User: The target is a bacterial Wzt C-terminal domain-containing protein.

Target sequence: MQILAALFIDDISMRQTPDSLTRLDLSGVQFTTKVSESFPLQLSPHLVVLIHSEPNGTGSGVLEVTYHLGNLEIARNVQPLEIEPGLFAYRLIRAELELQEPCRIYANCRIDKGDAIAVPYTIEN

Starting minibinder sequence: GNLFTQTYTFKLPKGHTIEEFIEKLKKAPSGGRKYTARLSDFKEPGITIGTLRVVVPESDELNKLSFHELVEFFENYVDEVLAQ

Computed backbone of the complex, before any changes:
């Protein structure tokens, strides 16, 4: 399985074209957020991960997302993947972050032993 | 000390609800860890998807597992909770 893209977003929806094709609409793709609350702060942004299951693959894997503040890993999500070979899919993940101050985090997304994609997210006040 | 949030996203077996799982989780042996669960924001038709959550100190043995070992650990724990 291969990660095609990963982005912090407000929302995702699916629609069908007249030709019965599926489209994904990503709204509020974001790299920065401003918060008005004082720290320490709980923040739960959504991360979308777009995935291709190769036609000649097993259709099985494990998605890991690790959240980093500098070299410090502060949170992790793991999930098994079952995606029919040849298909495309997405996963929507709520990052569950406790932040002590304004910062930039990175979400490292990987399936099995594949290459990681690093997704930055900046929190300002 | 540093606390670390571990989450595991999983398909709940057919015939179980997230509310039932949460109630069983409160009674399950936890090995000194505090687990919570919620419905996942990711939706798949006809399938209930949950997220199991635990906050652990940096020294916890869960933090030493590979992500494949971690999935196996949480999968077995979910099965134990449901078997109550």
């Amino acid at each position: 399985m291969q990660i095609l893209a990963a982005l912090f977003i407000d929302d995702i929806s699916m629609r069908q074209t007249p030709d019965s094709l599926t489209r994904l609409d990503l709204s509020g793709v974001q790299f920065t957020t401003k918060v008005s609350e004082s720290f320490p702060l709980q923040l739960s942004p959504h991360l979308v991960v777009l995935i291709h299951s190769e036609p000649n693959g097993t259709g099985s894997g494990v998605l890991e997302v690790t959240y980093h503040l500098g070299n410090l890993e502060i949170a992790r999500n793991v999930q098994p993947l079952e995606i029919e070979p040849g298909l495309f899919a997405y996963r929507l993940i709520r990052a569950e972050l406790e932040l002590q101050e304004p910062c930039r985090i990175y979400a490292n997304c990987r399936i099995d032993k594949g290459d990681a994609i690093a997704v930055p997210y900046t929190i300002e006040n | 000390g540093n606390l670390f949030t571990q989450t595991y996203t999983f398909k709940l077996p057919k015939g179980h609800t997230i509310e039932e799982f949460i109630e069983k989780l409160k009674k399950a042996p936890s090995g000194g860890r505090k687990y919570t669960a919620r419905l996942s924001d990711f939706k798949e038709p006809g399938i209930t998807i949950g997220t199991l959550r635990v906050v652990v100190p940096e020294s916890d043995e869960l933090n030493k597992l590979s992500f494949h070992e971690l999935v196996e650990f949480f999968e077995n724990y979910v099965d134990e909770v449901l078997a109550q």

All structures and binding outcomes here are predicted, and none is measured.

The binder's loop residue Phe42 rests against target Tyr90, Arg91 and Leu92. Does Phe42Gln reduce predicted affinity?

Model: No, it raises it, and this candidate becomes the running best. Gln42 still touches target Tyr90 and Arg91, and it hydrogen-bonds to the backbone of Tyr90 and Leu92. A polar side chain probably suits these backbone groups better than a phenyl ring does.

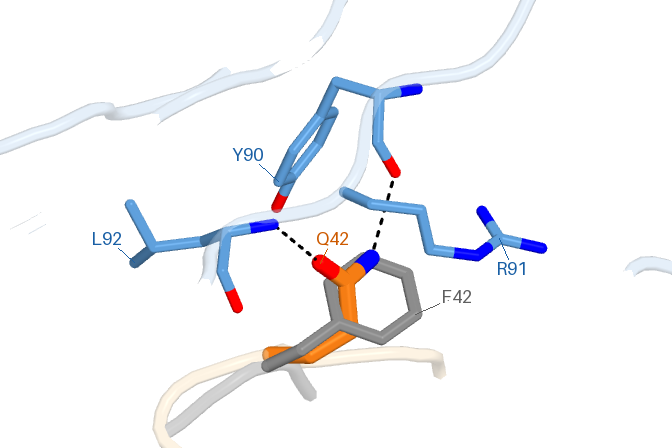
Phe42Gln, with the old side chain gray, the new one orange, and target Tyr90, Arg91 and Leu92 blue. These views use one predicted model apiece and draw its polar contacts as dashes; some don't hold up in repeat predictions, and the text doesn't count them.

User: Binder Arg53, in strand 3, forms a salt bridge with target Glu96. Does Arg53Tyr give better predicted affinity than the running best has?

Model: No, far poorer. Tyrosine touches target Glu96 but cannot pair with its charge, and binder Arg38 stops packing against target Arg94. The lost salt bridge is the likely cause, and Arg53 stays.

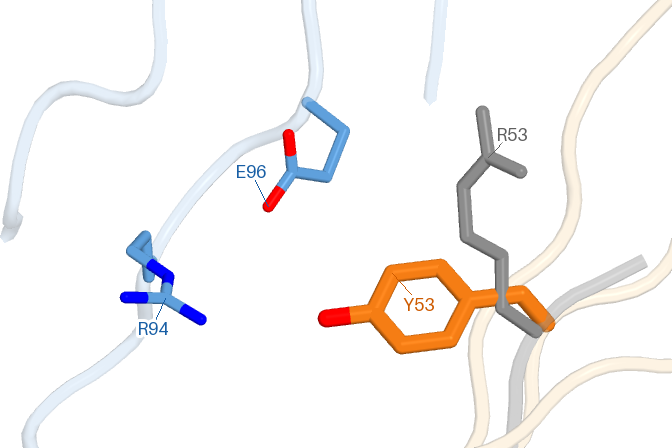
Arg53Tyr beside target Arg94 and Glu96.

User: Binder Leu70, in helix 2, contacts target Val78. Is Leu70Phe expected to leave the target bound more firmly?

Model: No, about as firmly, so Leu70 stays. The ring touches target Arg76 and Val78, while binder Phe4 shifts toward target Leu72. The extra bulk seems to bring no net benefit.

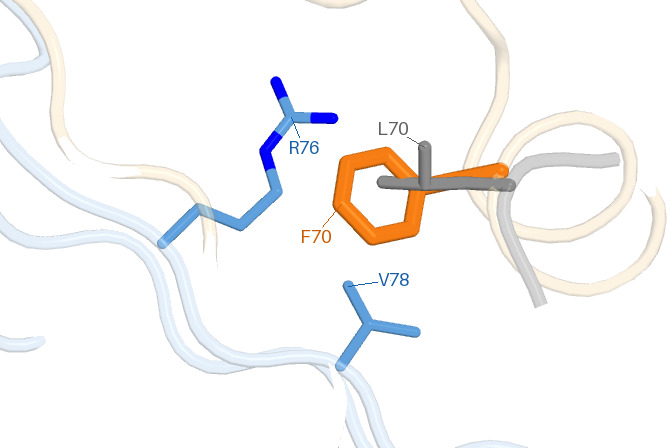
Leu70Phe beside target Arg76 and Val78.

User: Binder Phe67, also in helix 2, lies against target Glu64, Thr66, Arg76 and Val78. Describe how predicted affinity responds to Phe67Asn.

Model: It rises, and the change is kept. Asn67 touches target Val62 and Glu64 and hydrogen-bonds to the Asp112 backbone. Elsewhere, binder Thr5 gains a backbone hydrogen bond with target Ile74, while binder Gln6 and the Leu65 backbone bond to target Arg76. Removing the ring may let the binder settle around that arginine.

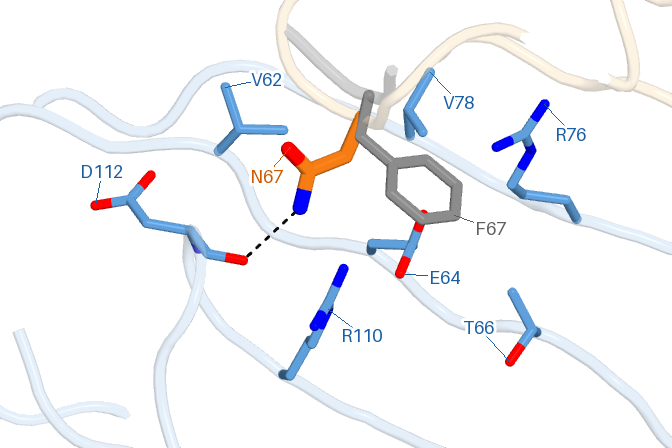
Phe67Asn among target Val62, Glu64, Thr66, Arg76, Val78 and Asp112.

User: Binder Thr7, in strand 1, pairs with the backbone of target Arg76 and Val78 and hydrogen-bonds to Asn77. Following Thr7His, how does binding compare with the running best?

Model: It is predicted to be far worse, so Thr7 stays. Histidine keeps the strand pairing and reaches target Ala95 and the Glu96 backbone, but touches Asn77 without a hydrogen bond. Binder Leu65 also loses its bond to target Arg76. Threonine's compact hydroxyl side chain probably fits where a ring disturbs its neighbors.

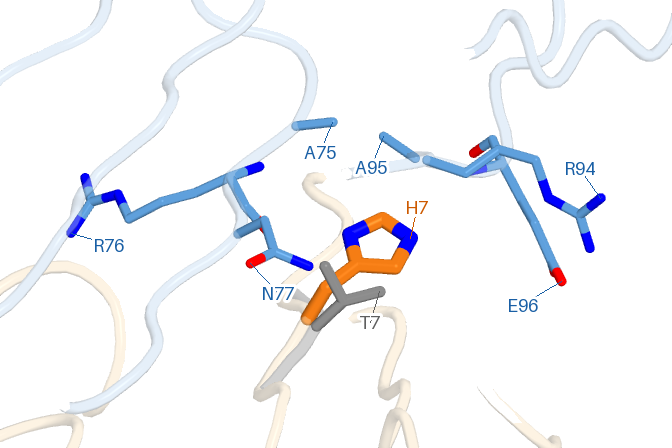
Thr7His near target Arg76, Asn77, Ala95 and Glu96.

User: Binder Val71, in helix 2, meets target Val62, Val78 and Pro80. Does the Val71Ala candidate lose affinity?

Model: No, predicted affinity is preserved. Alanine reaches only target Val62, suggesting that valine's other contacts are dispensable. With no gain, Val71 stays.

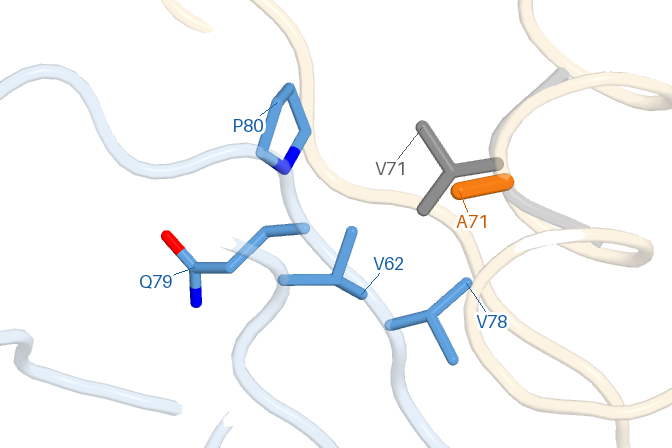
Val71Ala near target Val62, Val78 and Pro80.

User: Binder Phe4, in strand 1, lies along target Glu73, Ile74, Ala75 and Arg76. Does Phe4Val reduce affinity?

Model: No, it raises predicted affinity and joins the running best. Val4 only grazes target Glu73, Ile74 and Ala75, while binder Asn2 now meets target Leu72. The contacts alone don't explain the gain, though valine's preference for strands may help.

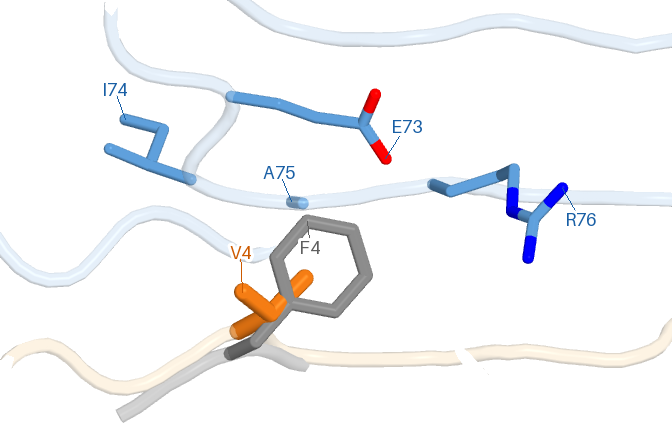
Phe4Val alongside target Glu73, Ile74, Ala75 and Arg76.

User: The binder's loop residue Glu44 just brushes target Arg91. Does Glu44Arg give better predicted affinity?

Model: No, about equal, so Glu44 stays. Arg44 puts a positive charge near target Arg91, but solvent may screen the repulsion.

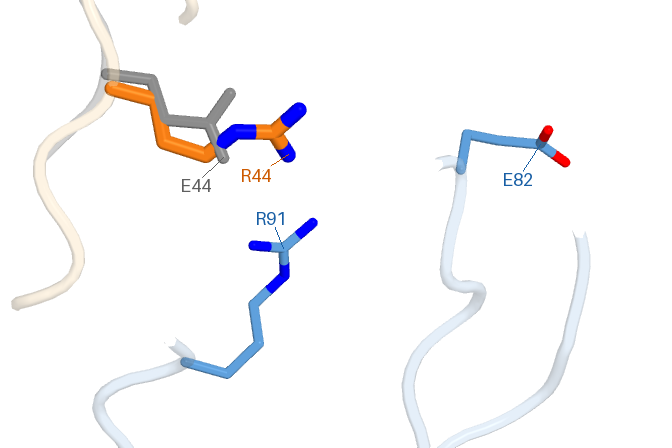
Glu44Arg near target Glu82 and Arg91.

User: Binder Gln42 hydrogen-bonds to the backbone of target Tyr90 and Leu92. I'm curious whether Gln42Asp leaves the target bound more firmly.

Model: No, just as firmly in the predictions, so Gln42 stays. Aspartate touches target Arg91 and Leu92 and keeps the Leu92 hydrogen bond. A polar group reaching that backbone may be enough.

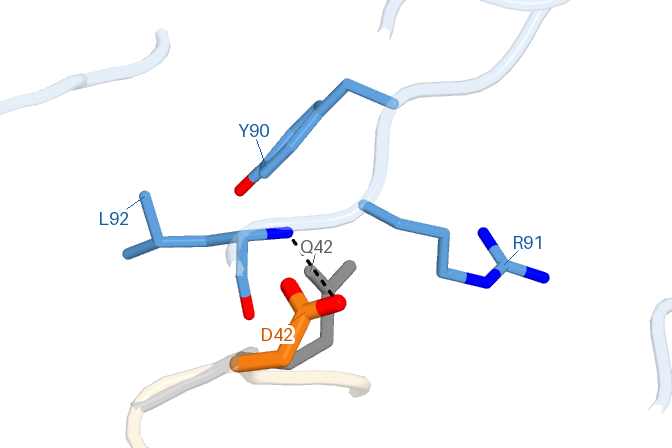
Gln42Asp beside target Tyr90, Arg91 and Leu92.

User: Binder Arg38, in strand 2, forms a salt bridge with target Glu96 while leaning on the like-charged Arg94. Describe the effect of Arg38Asp.

Model: Predicted affinity holds steady, and Arg38 stays. Asp38 pairs with target Arg94 instead, while binder Arg53 now sits near that arginine and against target Glu96. One salt bridge apparently replaces another.

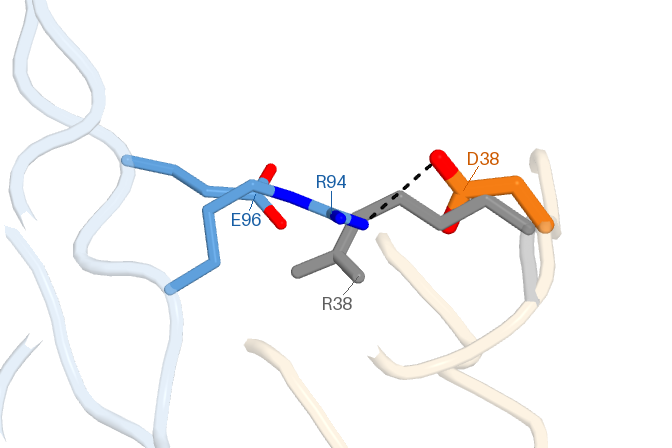
Arg38Asp beside target Arg94 and Glu96.

User: Binder Glu58, in a loop, scarcely reaches target Leu72. Following Glu58Val, how does binding compare?

Model: Predicted binding is comparable, so Glu58 stays. Valine makes no consistent target contact, and the position is probably too peripheral to matter.

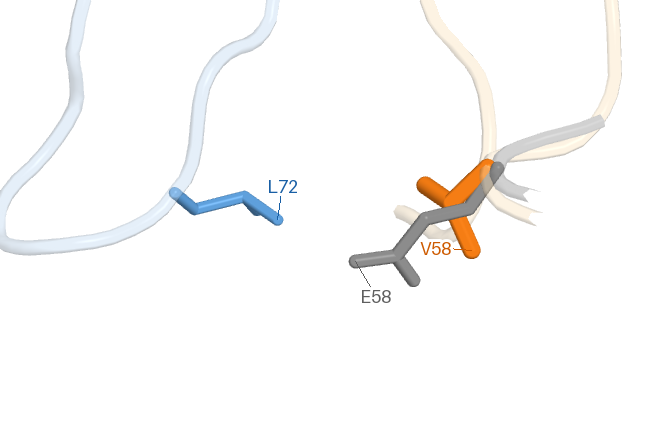
Glu58Val with target Leu72.

User: The binder's loop residue Leu65 hydrogen-bonds through its backbone to target Arg76. Does Leu65Gln lose affinity?

Model: No, computed affinity is preserved. Glutamine makes the same bond, which presumably depends little on the side chain. Leu65 stays.

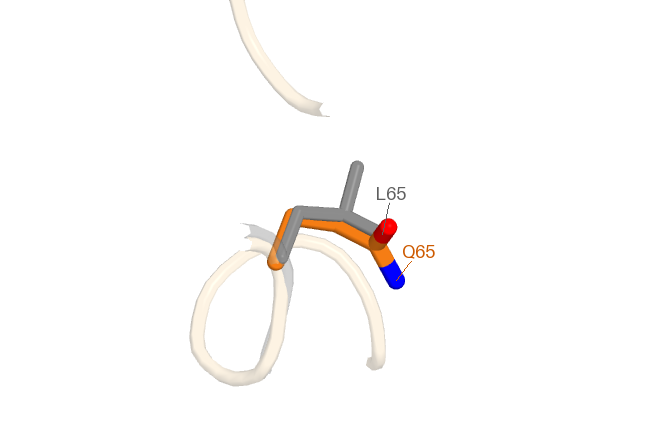
Close-up of Leu65Gln on the binder.

User: Binder Asn67 touches target Val62 and Glu64 and bonds to the Asp112 backbone. Does Asn67Ala reduce predicted affinity?

Model: No, it leaves it about as is, and Asn67 stays. Of those contacts, alanine keeps only Glu64, while binder Val71 picks up target Gln79. This suggests that Phe67Asn helps more by removing the ring than by bonding to Asp112.

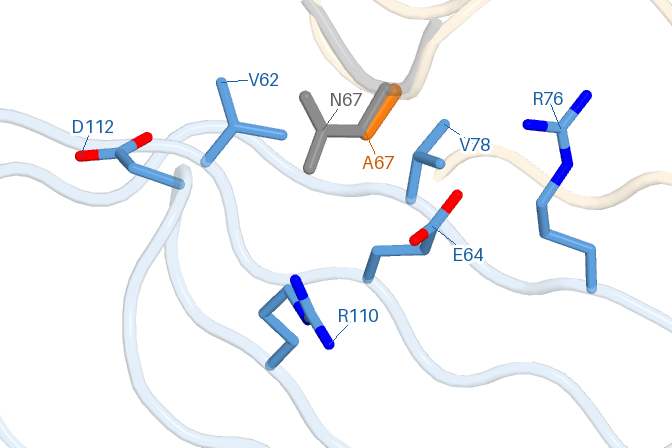
Asn67Ala near target Val62, Glu64 and Asp112.

User: Binder Thr9, in strand 1, hydrogen-bonds to target Asn77, pairs with the Val78 backbone and touches Gln79. Does Thr9Gln give better predicted affinity?

Model: No, about equal, so Thr9 stays. Glutamine keeps the pairing and the Gln79 contact, but bonds to the target's Leu92 backbone in place of Asn77, seemingly an even trade.

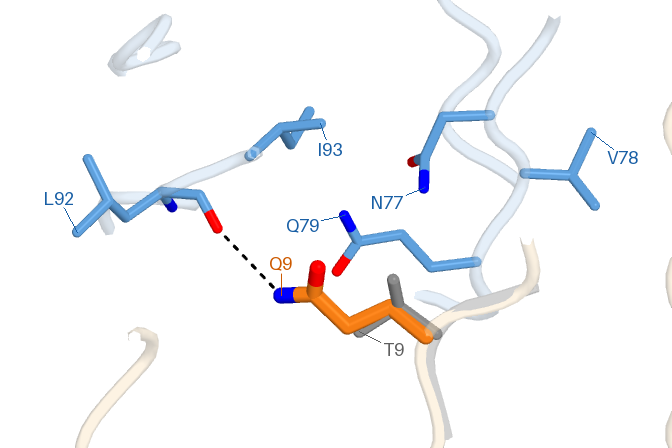
Thr9Gln among target Asn77, Val78, Gln79 and Leu92.

User: Binder Tyr8, in strand 1, rests on target Val78. Is Tyr8Arg expected to hold the target more firmly?

Model: No, far less firmly, so Tyr8 stays. Arginine touches target Pro80 instead. Despite some new contacts elsewhere, binder Thr9 loses its backbone pairing with target Val78, and binder Leu62 its bond to target Arg76. A flexible, charged side chain probably covers this hydrophobic spot poorly, loosening the strand.

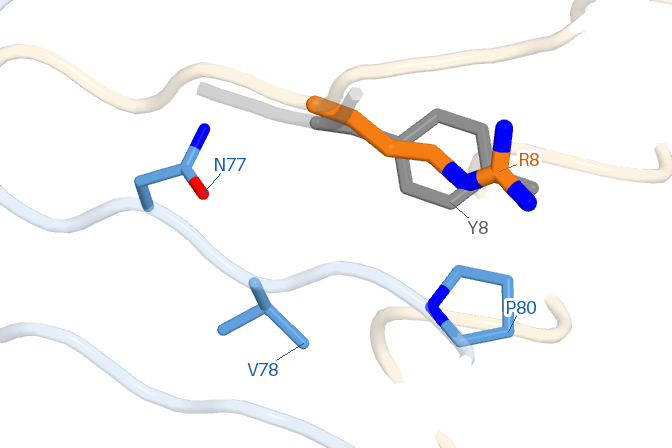
Tyr8Arg near target Asn77, Val78 and Pro80.

User: Binder Ser66, in a loop, makes only glancing contact with target Arg76. Describe the effect of Ser66Glu.

Model: Predicted affinity holds steady, and Ser66 stays. Glutamate forms a salt bridge with target Arg110, but the cost of shedding water may cancel the benefit.

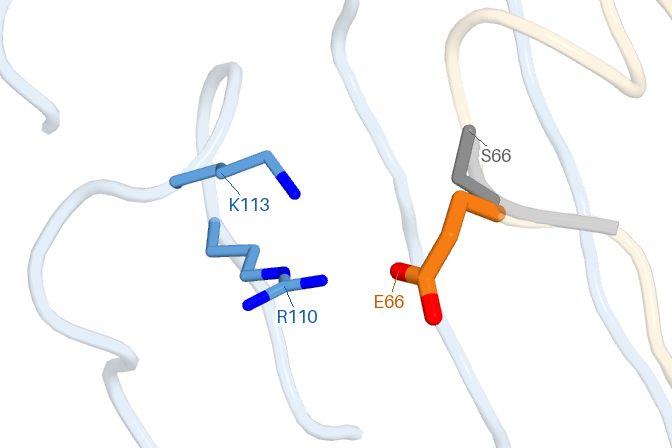
Ser66Glu near target Arg110 and Lys113.

User: Binder Thr5, in strand 1, pairs with the backbone of target Ile74 and Arg76 and touches Ala75. Following Thr5Ile, how does binding compare?

Model: Modelled binding is comparable, so Thr5 stays. Isoleucine keeps those contacts and adds target Glu96, Leu97 and Glu98. The backbone pairing likely matters more than the extra packing.

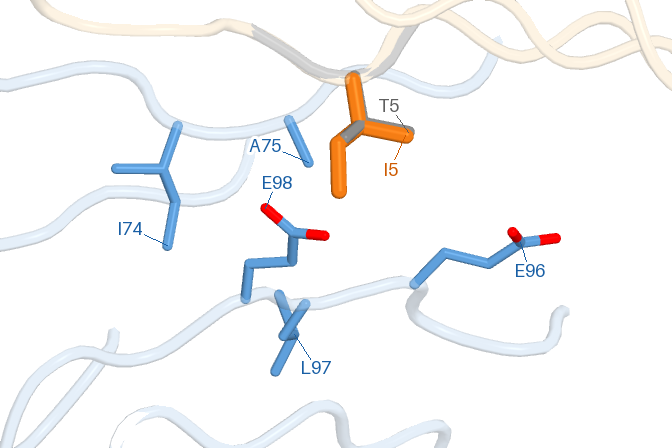
Thr5Ile among target Ile74, Ala75, Glu96, Leu97 and Glu98.

User: Binder Lys43, in a loop, skims target Tyr90. Does the Lys43Leu candidate lose affinity?

Model: No, predicted affinity is preserved. Leucine's contact with Tyr90 is just as faint, so neither side chain appears to contribute much. Lys43 stays.

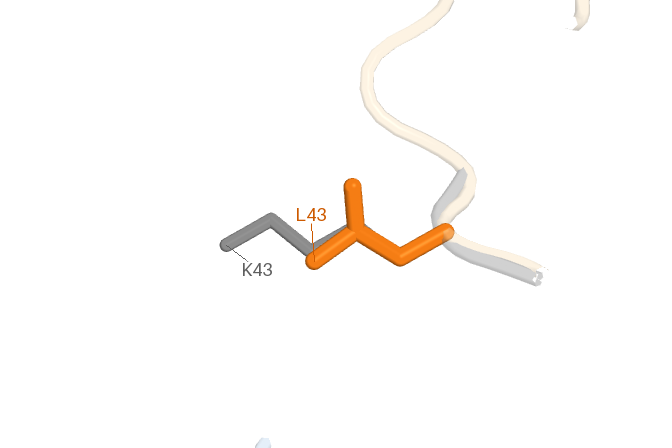
Close-up of Lys43Leu on the binder.

User: Which candidate is best overall?

Model: The one carrying Phe4Val, Phe42Gln and Phe67Asn. It is predicted to bind far better than the start, with a confidently modelled interface.

Its sequence: GNLVTQTYTFKLPKGHTIEEFIEKLKKAPSGGRKYTARLSDQKEPGITIGTLRVVVPESDELNKLSNHELVEFFENYVDEVLAQ

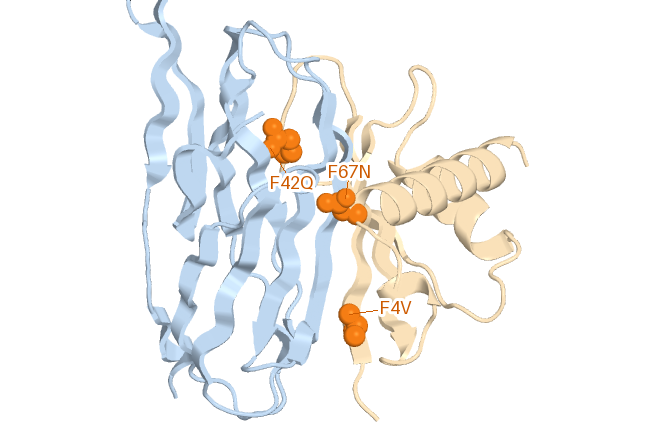
The whole final complex, with the target pale blue, the binder pale orange and the side chains that differ from the start as orange spheres.

User: What does this target want from a binder?

Model: The predictions favor a binder strand whose positions 5, 7 and 9 pair with the backbone of target Ile74, Arg76 and Val78. Within it, they favor a small hydrogen-bonding threonine at 7, facing target Asn77, and an aromatic tyrosine at 8, against Val78. Binder Leu70, Val71 and Phe74 add hydrophobic cover to that valine, and a positive Arg53 pairs with target Glu96. Binder Asp41 bonds to target His46 and Arg94, and binder His68 to target Asp112, though neither position is varied.

The predictions also prefer valine at binder position 4, polar glutamine or aspartate at 42, and compact asparagine or alanine at 67. Extra packing or charge pairs at the rim bring no clear predicted gain. The choices to avoid are phenylalanine at 4, 42 or 67, histidine at 7, arginine at 8 and tyrosine at 53.